The binder, an antibody Fv, covers a largely helical face of acylphosphatase from Vampirovibrio, along with neighbouring loops and a stretch of strand. All structures and binding effects described here are computed, not measured.

Target sequence: MSSKNATDMLVAKRIIVSGKVQGVGFRYGLAEVARGLHIWGWCRNVPDGTVEAFLQGEAGRMAQVLEWIRQGPPGARVQQVRIEDQAVLEPMLEETIQVFEIRR

Starting binder: VH: EVQLQQSGTVLARPGASVKMSCEASGYTKSVDFAHWLKKRPGQGLEWIGTIDQNGSYISYNQRFKGKAKLTAVTSTSTAYMELSSLTNEDSAVYYCTRLQFSDGDDEPVTYWGQGTTLTVSS VL: DIQMTQTTSSLSASLGDRVTISCRASQDISNLLTWYQQKPDGTVKLLIYYASTLASGVPSRFSGSGSGTDYSLTISNLEQEDVANYFCQQDLSGPRTFGGGTKLEIK

This is the structural model for those sequences.
């Protein structure tokens, strides 16, 4: 069955981050923050210069990850964060989906 | 090359507080997360928490919430950890580690401080 | 919390030997595993990340392998400078956890 923390306020987001966001440690920083907050999903550099991410987890923790994304790491200059709500995946009964990955 | 200098050995009494520091020198502009770890004799390392360079992100191990408070000062590249309501169980070596992302690549670079020894005795 | 177990706490081997140090996770950690070397003087180096990727500047006699819950660090052609404590860390989720370490000595 679901854990009490995992089912209370699950949300999923797709994120596009624009600006000076590649080559500045953005994906490493996001991975560190997401893993520390039990947010799973992935992020990648897009050839157009943006960073794309899919994030899923508890709504309060998601808000913290999004706040970090808006600032970015010290070398970044975030100009826009586009956020699109996504359907929540059913992670509570699946064993290996709950990881945060850096993709190519 | 980054070098980390942690503050010196502390002898404290139960109930007191201590604030430790971890200063980075040689720092170049990149991702800078400070991780704090506890090492007691005969035990493995415990992760206490993580703070980013400007303090906009802080994450604590649940076992250390209320015990540890993390702060950072960007202008001096220094991370701090305050431990409160000290008990004998807080006697340990405390390590600061810093994660730095090299410009333009994915390889993590991790630096370790020399450790700060805290002894709490009644 | 994900427990990381290194069942061998100390190892003694001869120069030139090939040694393998094991690390087991209490659940699948999807290769998010890091190996560290702590020298007798206390300095720590990252050796391997993502279970098998060798960090820059680390000699090629070090390698990492494994998946799921079972991971290994292998040192081939053992040298005197390899005297150290070796420990693993999972990076899957917080709280991040560490193996208890394996101290390697040369006979």
């Amino acid at each position: 069955m679901s854990s009490k923390n995992a089912t209370d306020m699950l949300v999923a987001k797709r994120i596009i981050v624009s600006g000076k966001v590649q080559g500045v440690g953005f994906r490493y920083g996001l991975a560190e923050v997401a893993r520390g907050l039990h947010i799973w999903g992935w992020c990648r550099n897009v050839p157009d210069g943006t960073v794309e991410a899919f994030l899923q987890g508890e709504a309060g923790r998601m808000a913290q990850v999004l706040e970090w994304i808006r600032q970015g790491p010290p070398g970044a200059r975030v100009q826009q964060v586009r956020i699109e709500d996504q359907a929540v995946l059913e992670p509570m009964l699946e064993e290996t989906i709950q990881v945060f990955e850096i993709r190519r | 090359e980054v070098q980390l200098q942690q503050s010196g050995t502390v002898l404290a009494r139960p109930g007191a507080s201590v604030k430790m520091s971890c200063e980075a020198s040689g720092y170049t502009k990149s991702v800078d997360f400070a991780h704090w770890l506890k090492k007691r004799p005969g035990q493995g390392l415990e992760w206490i928490g993580t703070i980013d360079q400007n303090g906009s992100y802080i994450s604590y191990n649940q076992r250390f919430k209320g015990k540890a408070k993390l702060t950072a000062v960007t202008s001096t590249s220094t991370a701090y950890m305050e431990l409160s309501s000290l008990t004998n169980e807080d006697s340990a070596v405390y390590y600061c580690t810093r994660l730095q992302f090299s410009d333009g690549d994915d390889e993590p670079v991790t630096y370790w401080g020399q450790g700060t020894t805290l002894t709490v005795s009644s | 919390d994900i427990q990381m177990t290194q069942t061998t706490s100390s190892l003694s081997a001869s120069l030139g030997d090939r040694v393998t140090i094991s690390c087991r996770a209490s659940q699948d950690i999807s290769n998010l595993l890091t190996w560290y070397q702590q020298k007798p003087d206390g300095t720590v180096k990252l050796l391997i990340y993502y279970a098998s990727t060798l960090a820059s500047g680390v000699p090629s006699r070090f390698s990492g392998s494994g998946s799921g819950t079972d991971y290994s660090l292998t040192i081939s052609n053992l040298e005197q400078e390899d005297v150290a404590n070796y420990f693993c860390q999972q990076d899957l989720s917080g709280p991040r956890t560490f193996g208890g370490g394996t101290k390697l000595e040369i006979k």

Binder residues are marked HC (heavy chain) or LC (light chain), and unmarked residues belong to the target. Numbering is sequential along each chain. Each variant is built on and compared with the reference, the best design so far.

If LC Leu92Lys and LC Arg96Trp go into the binder, is the complex more or less stable?

Prediction: Less stable, so the starting design remains the reference. There, LC Leu92 rests against Val99 and LC Arg96 forms a salt bridge with Glu32. The variant cannot be placed reliably, so the loss of a partner for Glu32 is only a possible cause.

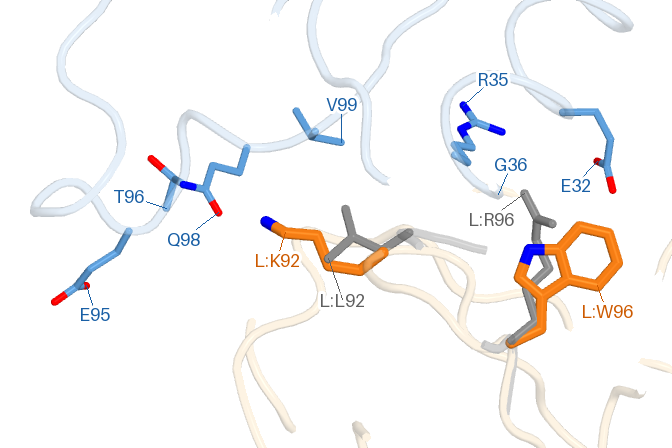
LC Leu92Lys and LC Arg96Trp overlaid on the earlier pose near Glu32 and Val99, with old side chains gray, new ones orange and target residues blue. Here and below, any dashes link polar atoms that lie close in one sampled model; only those that persist from model to model count as bonds in the text.

Do LC Gly94His and LC Arg96Tyr weaken or strengthen the binder's grip?

Prediction: They strengthen it, and both enter the reference. LC His94 trades glycine's backbone hydrogen bond to His38 for a hydrogen bond to Glu32 and contact with Gly36. LC Tyr96 replaces the salt bridge by packing against Glu32 and hydrogen bonding to it. Two polar rings around this carboxylate appear to outweigh the loss of its bond to HC His35 and of some HC Phe33 packing.

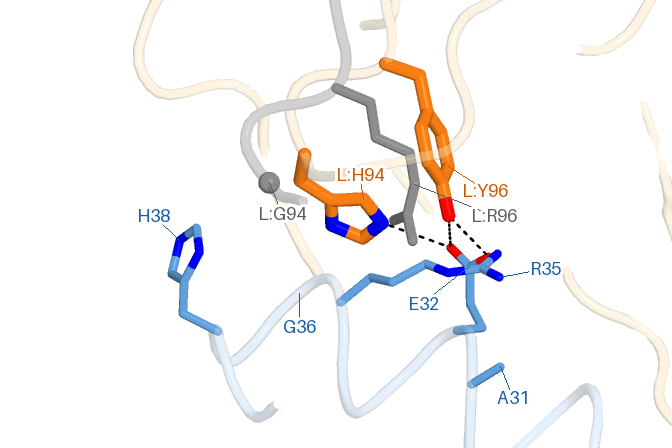
LC Gly94His and LC Arg96Tyr beside Glu32, Gly36 and His38.

Should I expect HC Phe33Leu, HC Asp52Asn and HC Tyr57Ala to leave binding intact, or change it?

Prediction: Change it, for the worse. HC Phe33 covers Gly29 and Glu32, while HC Tyr57 meets Val33 and bonds to the Glu32 backbone. Their smaller replacements only graze the target, HC Asn52 makes no lasting contact, and the pose shifts. Lost aromatic surface is a likely cost.

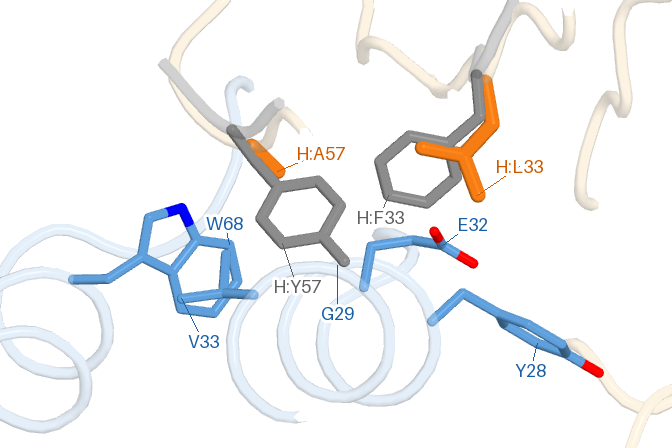
HC Tyr57Ala and HC Phe33Leu near Glu32, Val33 and Trp68, with the old binder overlaid on the new pose.

Do HC Val31Tyr, HC Tyr57Phe and LC Leu32Tyr make this a weaker binder?

Prediction: No, a stronger one, and all three are kept. HC Tyr31 retains valine's contacts with Gly25, Gly29 and Pro73 and extends to Trp68 and Pro74. HC Phe57 gives up a hydrogen bond but lies against both Val33 and Leu37, while LC Tyr32 stays on Val99. Broader nonpolar contact may explain the gain, though no replacement is tested alone.

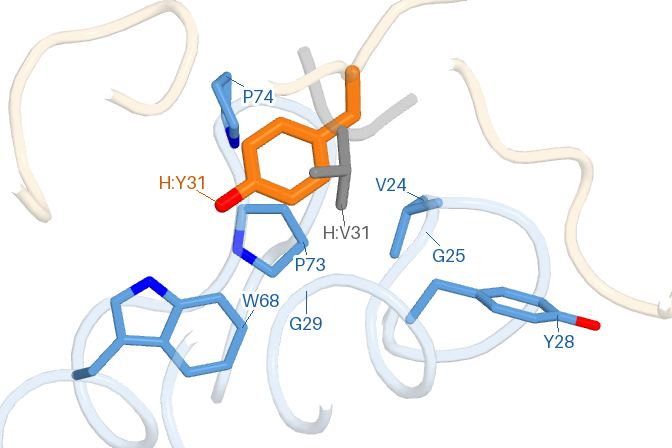
HC Val31Tyr among Gly25, Gly29, Trp68, Pro73 and Pro74.

Do HC Tyr31Val and HC Phe33Tyr make the binder stickier?

Prediction: No, less sticky. HC Val31 reaches only Gly25, and HC Phe57 loses Leu37. HC Tyr33 adds contact with Tyr28 and a hydrogen bond to the Gly29 backbone, apparently too little to repay the lost packing.

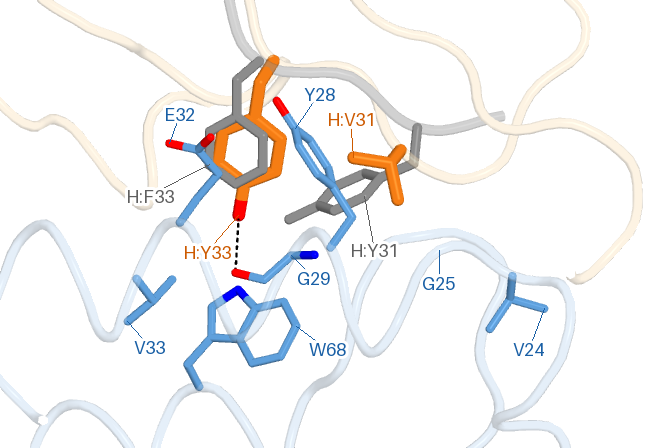
HC Tyr31Val and HC Phe33Tyr with Gly25, Tyr28 and Gly29.

With HC Asp103Asn and LC Tyr32Phe, is the complex more or less stable?

Prediction: About equally stable, and the reference stands. Neutral HC Asn103 keeps aspartate's contacts with Gly23 but loses its salt bridge to Arg27 and hydrogen bond to Asn45. LC Phe32 still meets Val99. Neither the charge nor the hydroxyl seems essential.

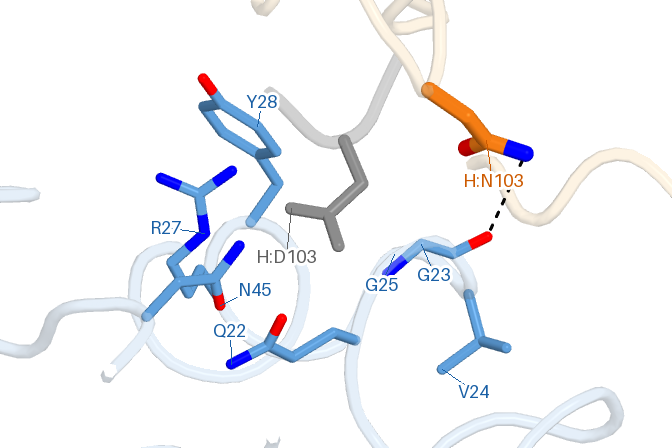
HC Asp103Asn near Gly23, Arg27 and Asn45.

Do HC Asp52Glu, HC Ser59Leu and HC Asp106Tyr loosen or tighten the grip?

Prediction: They loosen it greatly. HC Asp106 hydrogen bonds to Tyr28 and forms a salt bridge with Arg104, whereas HC Asp52 and HC Ser59 only brush Trp68 and Gly36, respectively. Lost charge pairing or added bulk could be responsible, but the variant has no dependable pose to inspect.

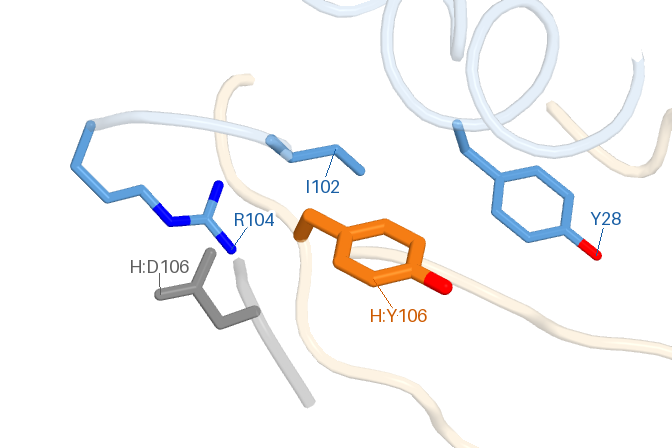
HC Asp106Tyr with Tyr28, Ile102 and Arg104.

Should I expect binding to change with HC Phe57Tyr and LC His94Gly?

Prediction: Yes, much for the worse. HC Tyr57 keeps the contacts with Val33 and Leu37. LC Gly94 regains its backbone bond to His38 but gives up histidine's hydrogen bond to Glu32 and its packing along Glu32, Arg35 and Gly36. The missing imidazole is the likelier cause, although the two replacements are not separated.

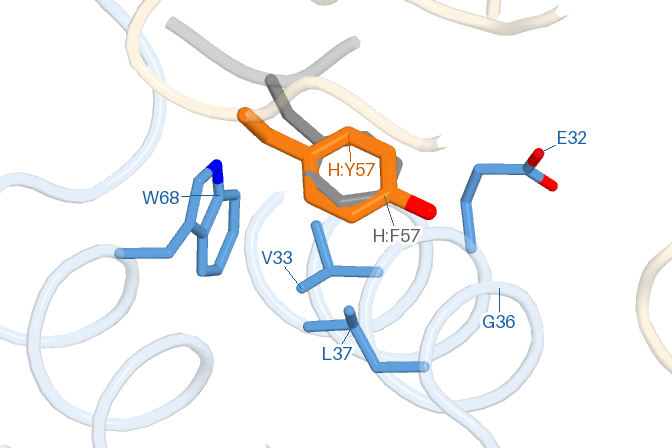
HC Phe57Tyr beside Val33 and Leu37.

Is the binder weaker with HC Asp52Tyr, HC Gly104Asn and LC Tyr96Trp?

Prediction: Yes, weaker. HC Tyr52 settles against Trp68, but HC Tyr31 loses Trp68, Gly25 and Pro73, suggesting that the rings compete for space. HC Asn104 remains marginal. LC Trp96 lacks tyrosine's hydrogen bond to Glu32, so tryptophan may suit this site poorly, consistent with the first variant.

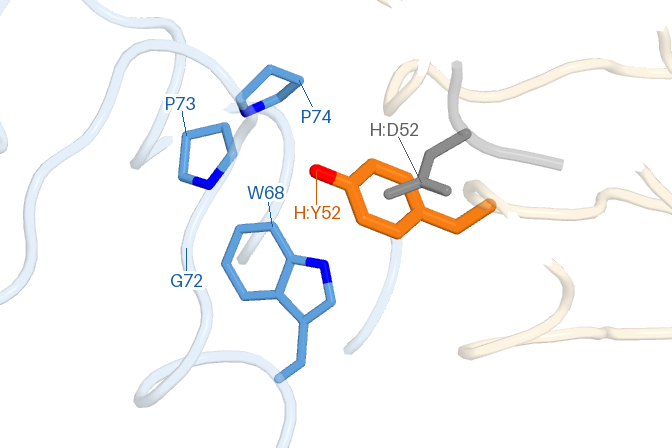
HC Asp52Tyr near Trp68, Pro73 and Pro74.

Is the binder stickier with HC Tyr31Leu and HC Gly104Asp?

Prediction: No, about equally sticky, and neither is kept. HC Leu31 merely skims Pro74, and HC Asp104 finds no steady partner. The pose shifts, however: HC Phe57 gains Glu32 and Gly36, and LC Tyr32 leaves Val99 to bond with the Ile102 backbone. These contacts may offset the loss of tyrosine's broad packing.

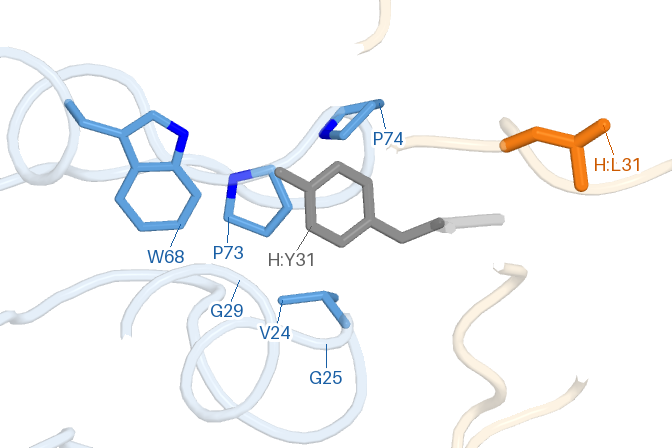
HC Tyr31Leu with Gly25, Trp68 and Pro74.

If HC Asp105Ser, LC Leu92Asp and LC Ser93Asn go in, is the complex more or less stable?

Prediction: Far less stable. HC Ser105 loses the backbone hydrogen bond to Tyr28. Leucine's packing against Ile97 and Val99 dwindles to glancing contacts for LC Asp92, while LC Asn93 stays peripheral. A short carboxylate probably makes a poor neighbour for this hydrophobic patch.

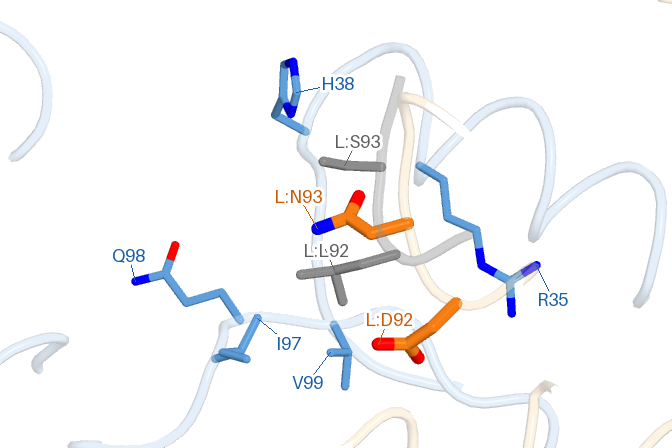
LC Leu92Asp and LC Ser93Asn near Arg35, Ile97 and Val99.

Could you tell me whether HC Tyr31Phe, HC Thr50Ile and HC Phe57Asn weaken or strengthen the grip?

Prediction: They weaken it. The binder sits differently, with HC Phe31 off the target, HC Ile50 against Val99 and Glu101, and HC Asn57 on Val99 instead of Val33 and Leu37. Such a rearrangement obscures what each replacement contributes.

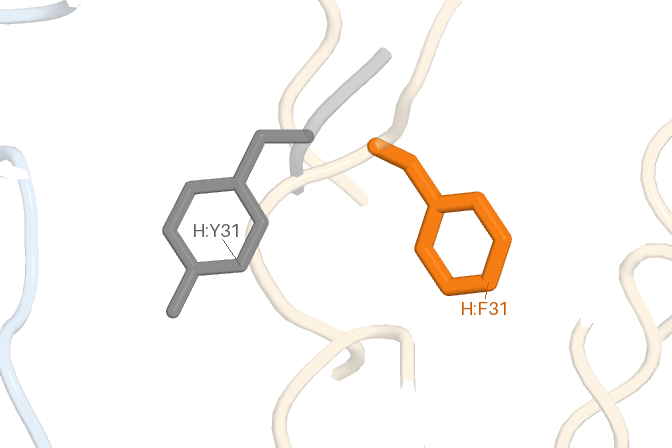
HC Tyr31Phe, with the old binder overlaid on the new pose.

Do HC Asp103Lys and HC Asp106Ser leave binding intact, or change it?

Prediction: They change it, for the worse. HC Lys103 keeps only a trace of contact with Gly23 and puts a positive charge where aspartate pairs with Arg27. HC Ser106 holds the backbone bond to Tyr28 but loses Arg104. Since HC Asn103 is tolerated, charge reversal or the lost Arg104 salt bridge seems more important than the lost Arg27 bridge.

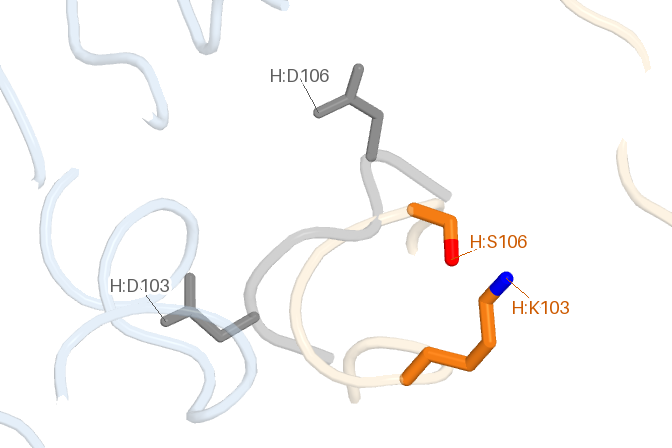
HC Asp106Ser and HC Asp103Lys, with the old binder overlaid on the new pose.

Do HC Asp103Glu and LC His94Asn make this a weaker binder?

Prediction: Yes, weaker. HC Glu103 keeps the charge but none of aspartate's steady contacts, and HC Asp106 loses its salt bridge. LC Asn94 no longer bonds to Glu32 and only grazes Arg35, Gly36 and His38. Similar polarity seems insufficient when reach and shape change.

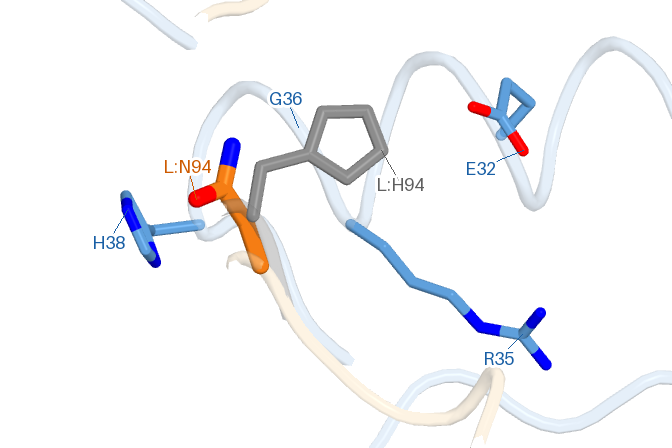
LC His94Asn with Glu32, Arg35, Gly36 and His38.

Do LC Asp28Ile and LC Leu92Lys make the binder stickier?

Prediction: Yes, stickier, and this variant becomes the reference. LC Ile28 lies against Thr96, where aspartate meets Ile97. LC Lys92 gives up Ile97, keeps Val99 and adds a hydrogen bond to the Glu95 backbone, plausibly because lysine combines a nonpolar stem with a polar tip. Its earlier setback may therefore reflect the accompanying LC Trp96 or the different background.

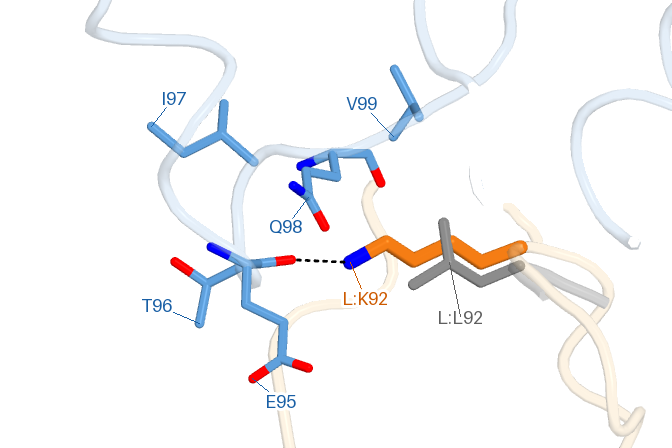
LC Leu92Lys beside Glu95, Thr96 and Val99.

With HC Pro108Tyr and LC Ser93Asn, is the complex more or less stable?

Prediction: Less stable. HC Tyr108 reaches Tyr28, which proline does not in the reference, and LC Asn93 brushes Arg35 much as serine does. HC Gln53 loses Pro74, but the contacts offer no clear explanation.

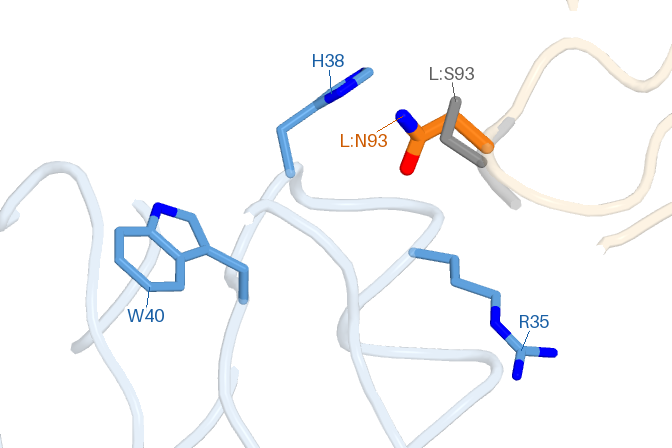
LC Ser93Asn near Arg35, His38 and Trp40.

Do HC Asp52Ser and HC Ile58Thr weaken or strengthen the grip?

Prediction: They weaken it. HC Ser52 loses only a faint contact with Trp68, and HC position 58 has no steady contact either way. The effect may be indirect, since HC Tyr31 loses Gly25, Gly29 and the hydrogen bond it makes to Trp68 in the reference.

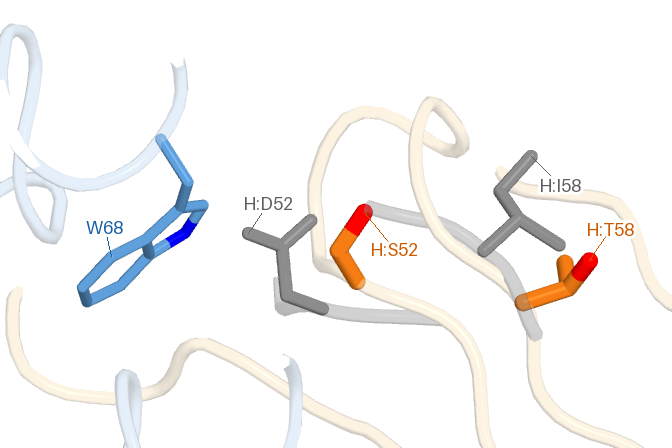
HC Asp52Ser and HC Ile58Thr with Trp68.

Should I expect HC Asp105Thr and HC Val109Phe to leave binding intact, or change it?

Prediction: Change it, for the worse. HC Thr105 preserves the backbone bond to Tyr28, and HC position 109 stays off the target. HC Tyr31 loses its bond to Trp68 while HC Asp103 gains a salt bridge to Arg27, leaving the cause unclear.

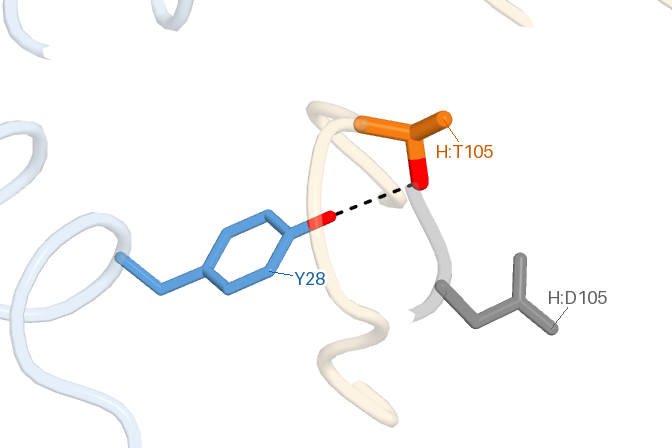
HC Asp105Thr near Tyr28, with the old binder overlaid on the new pose.

The best design overall carries HC Val31Tyr, HC Tyr57Phe, LC Asp28Ile, LC Leu32Tyr, LC Leu92Lys, LC Gly94His and LC Arg96Tyr. It is predicted to bind far better than the starting design, with a confidently modelled interface.

Final binder: VH: EVQLQQSGTVLARPGASVKMSCEASGYTKSYDFAHWLKKRPGQGLEWIGTIDQNGSFISYNQRFKGKAKLTAVTSTSTAYMELSSLTNEDSAVYYCTRLQFSDGDDEPVTYWGQGTTLTVSS VL: DIQMTQTTSSLSASLGDRVTISCRASQIISNYLTWYQQKPDGTVKLLIYYASTLASGVPSRFSGSGSGTDYSLTISNLEQEDVANYFCQQDKSHPYTFGGGTKLEIK

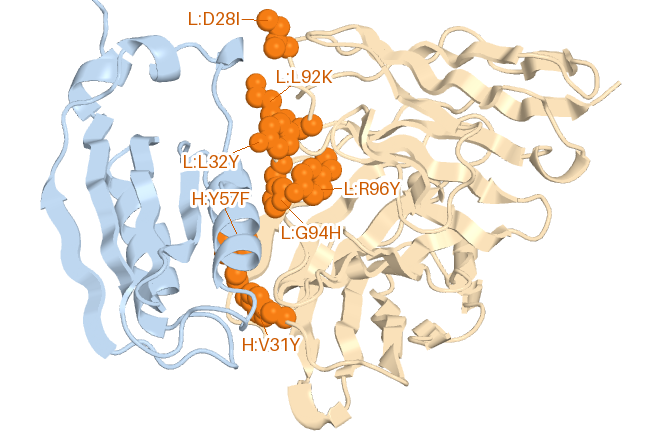
The whole final complex, with the target pale blue, the binder pale orange and side chains that differ from the start as orange spheres.

Against this target, the predictions favor hydrogen-bonding rings around Glu32: histidine at LC 94 and tyrosine at LC 96. They favor aromatic cover nearby, with HC Phe33 over Gly29, HC Phe57 on Val33 and Leu37, and HC Tyr31 across the glycines, prolines and Trp68, although leucine there is tolerated in a shifted pose. Along Glu95 to Val99, they favor isoleucine at LC 28, an aromatic ring at LC 32 and lysine at LC 92. Aspartate at HC 106 supplies a partner for Arg104.

The predictions disfavor glycine or asparagine at LC 94, tryptophan at LC 96, aspartate at LC 92, asparagine at LC 93, small side chains at HC 57, and replacing HC Asp52 or HC Asp106. Each of these preferences is inferred from replacements made in combination.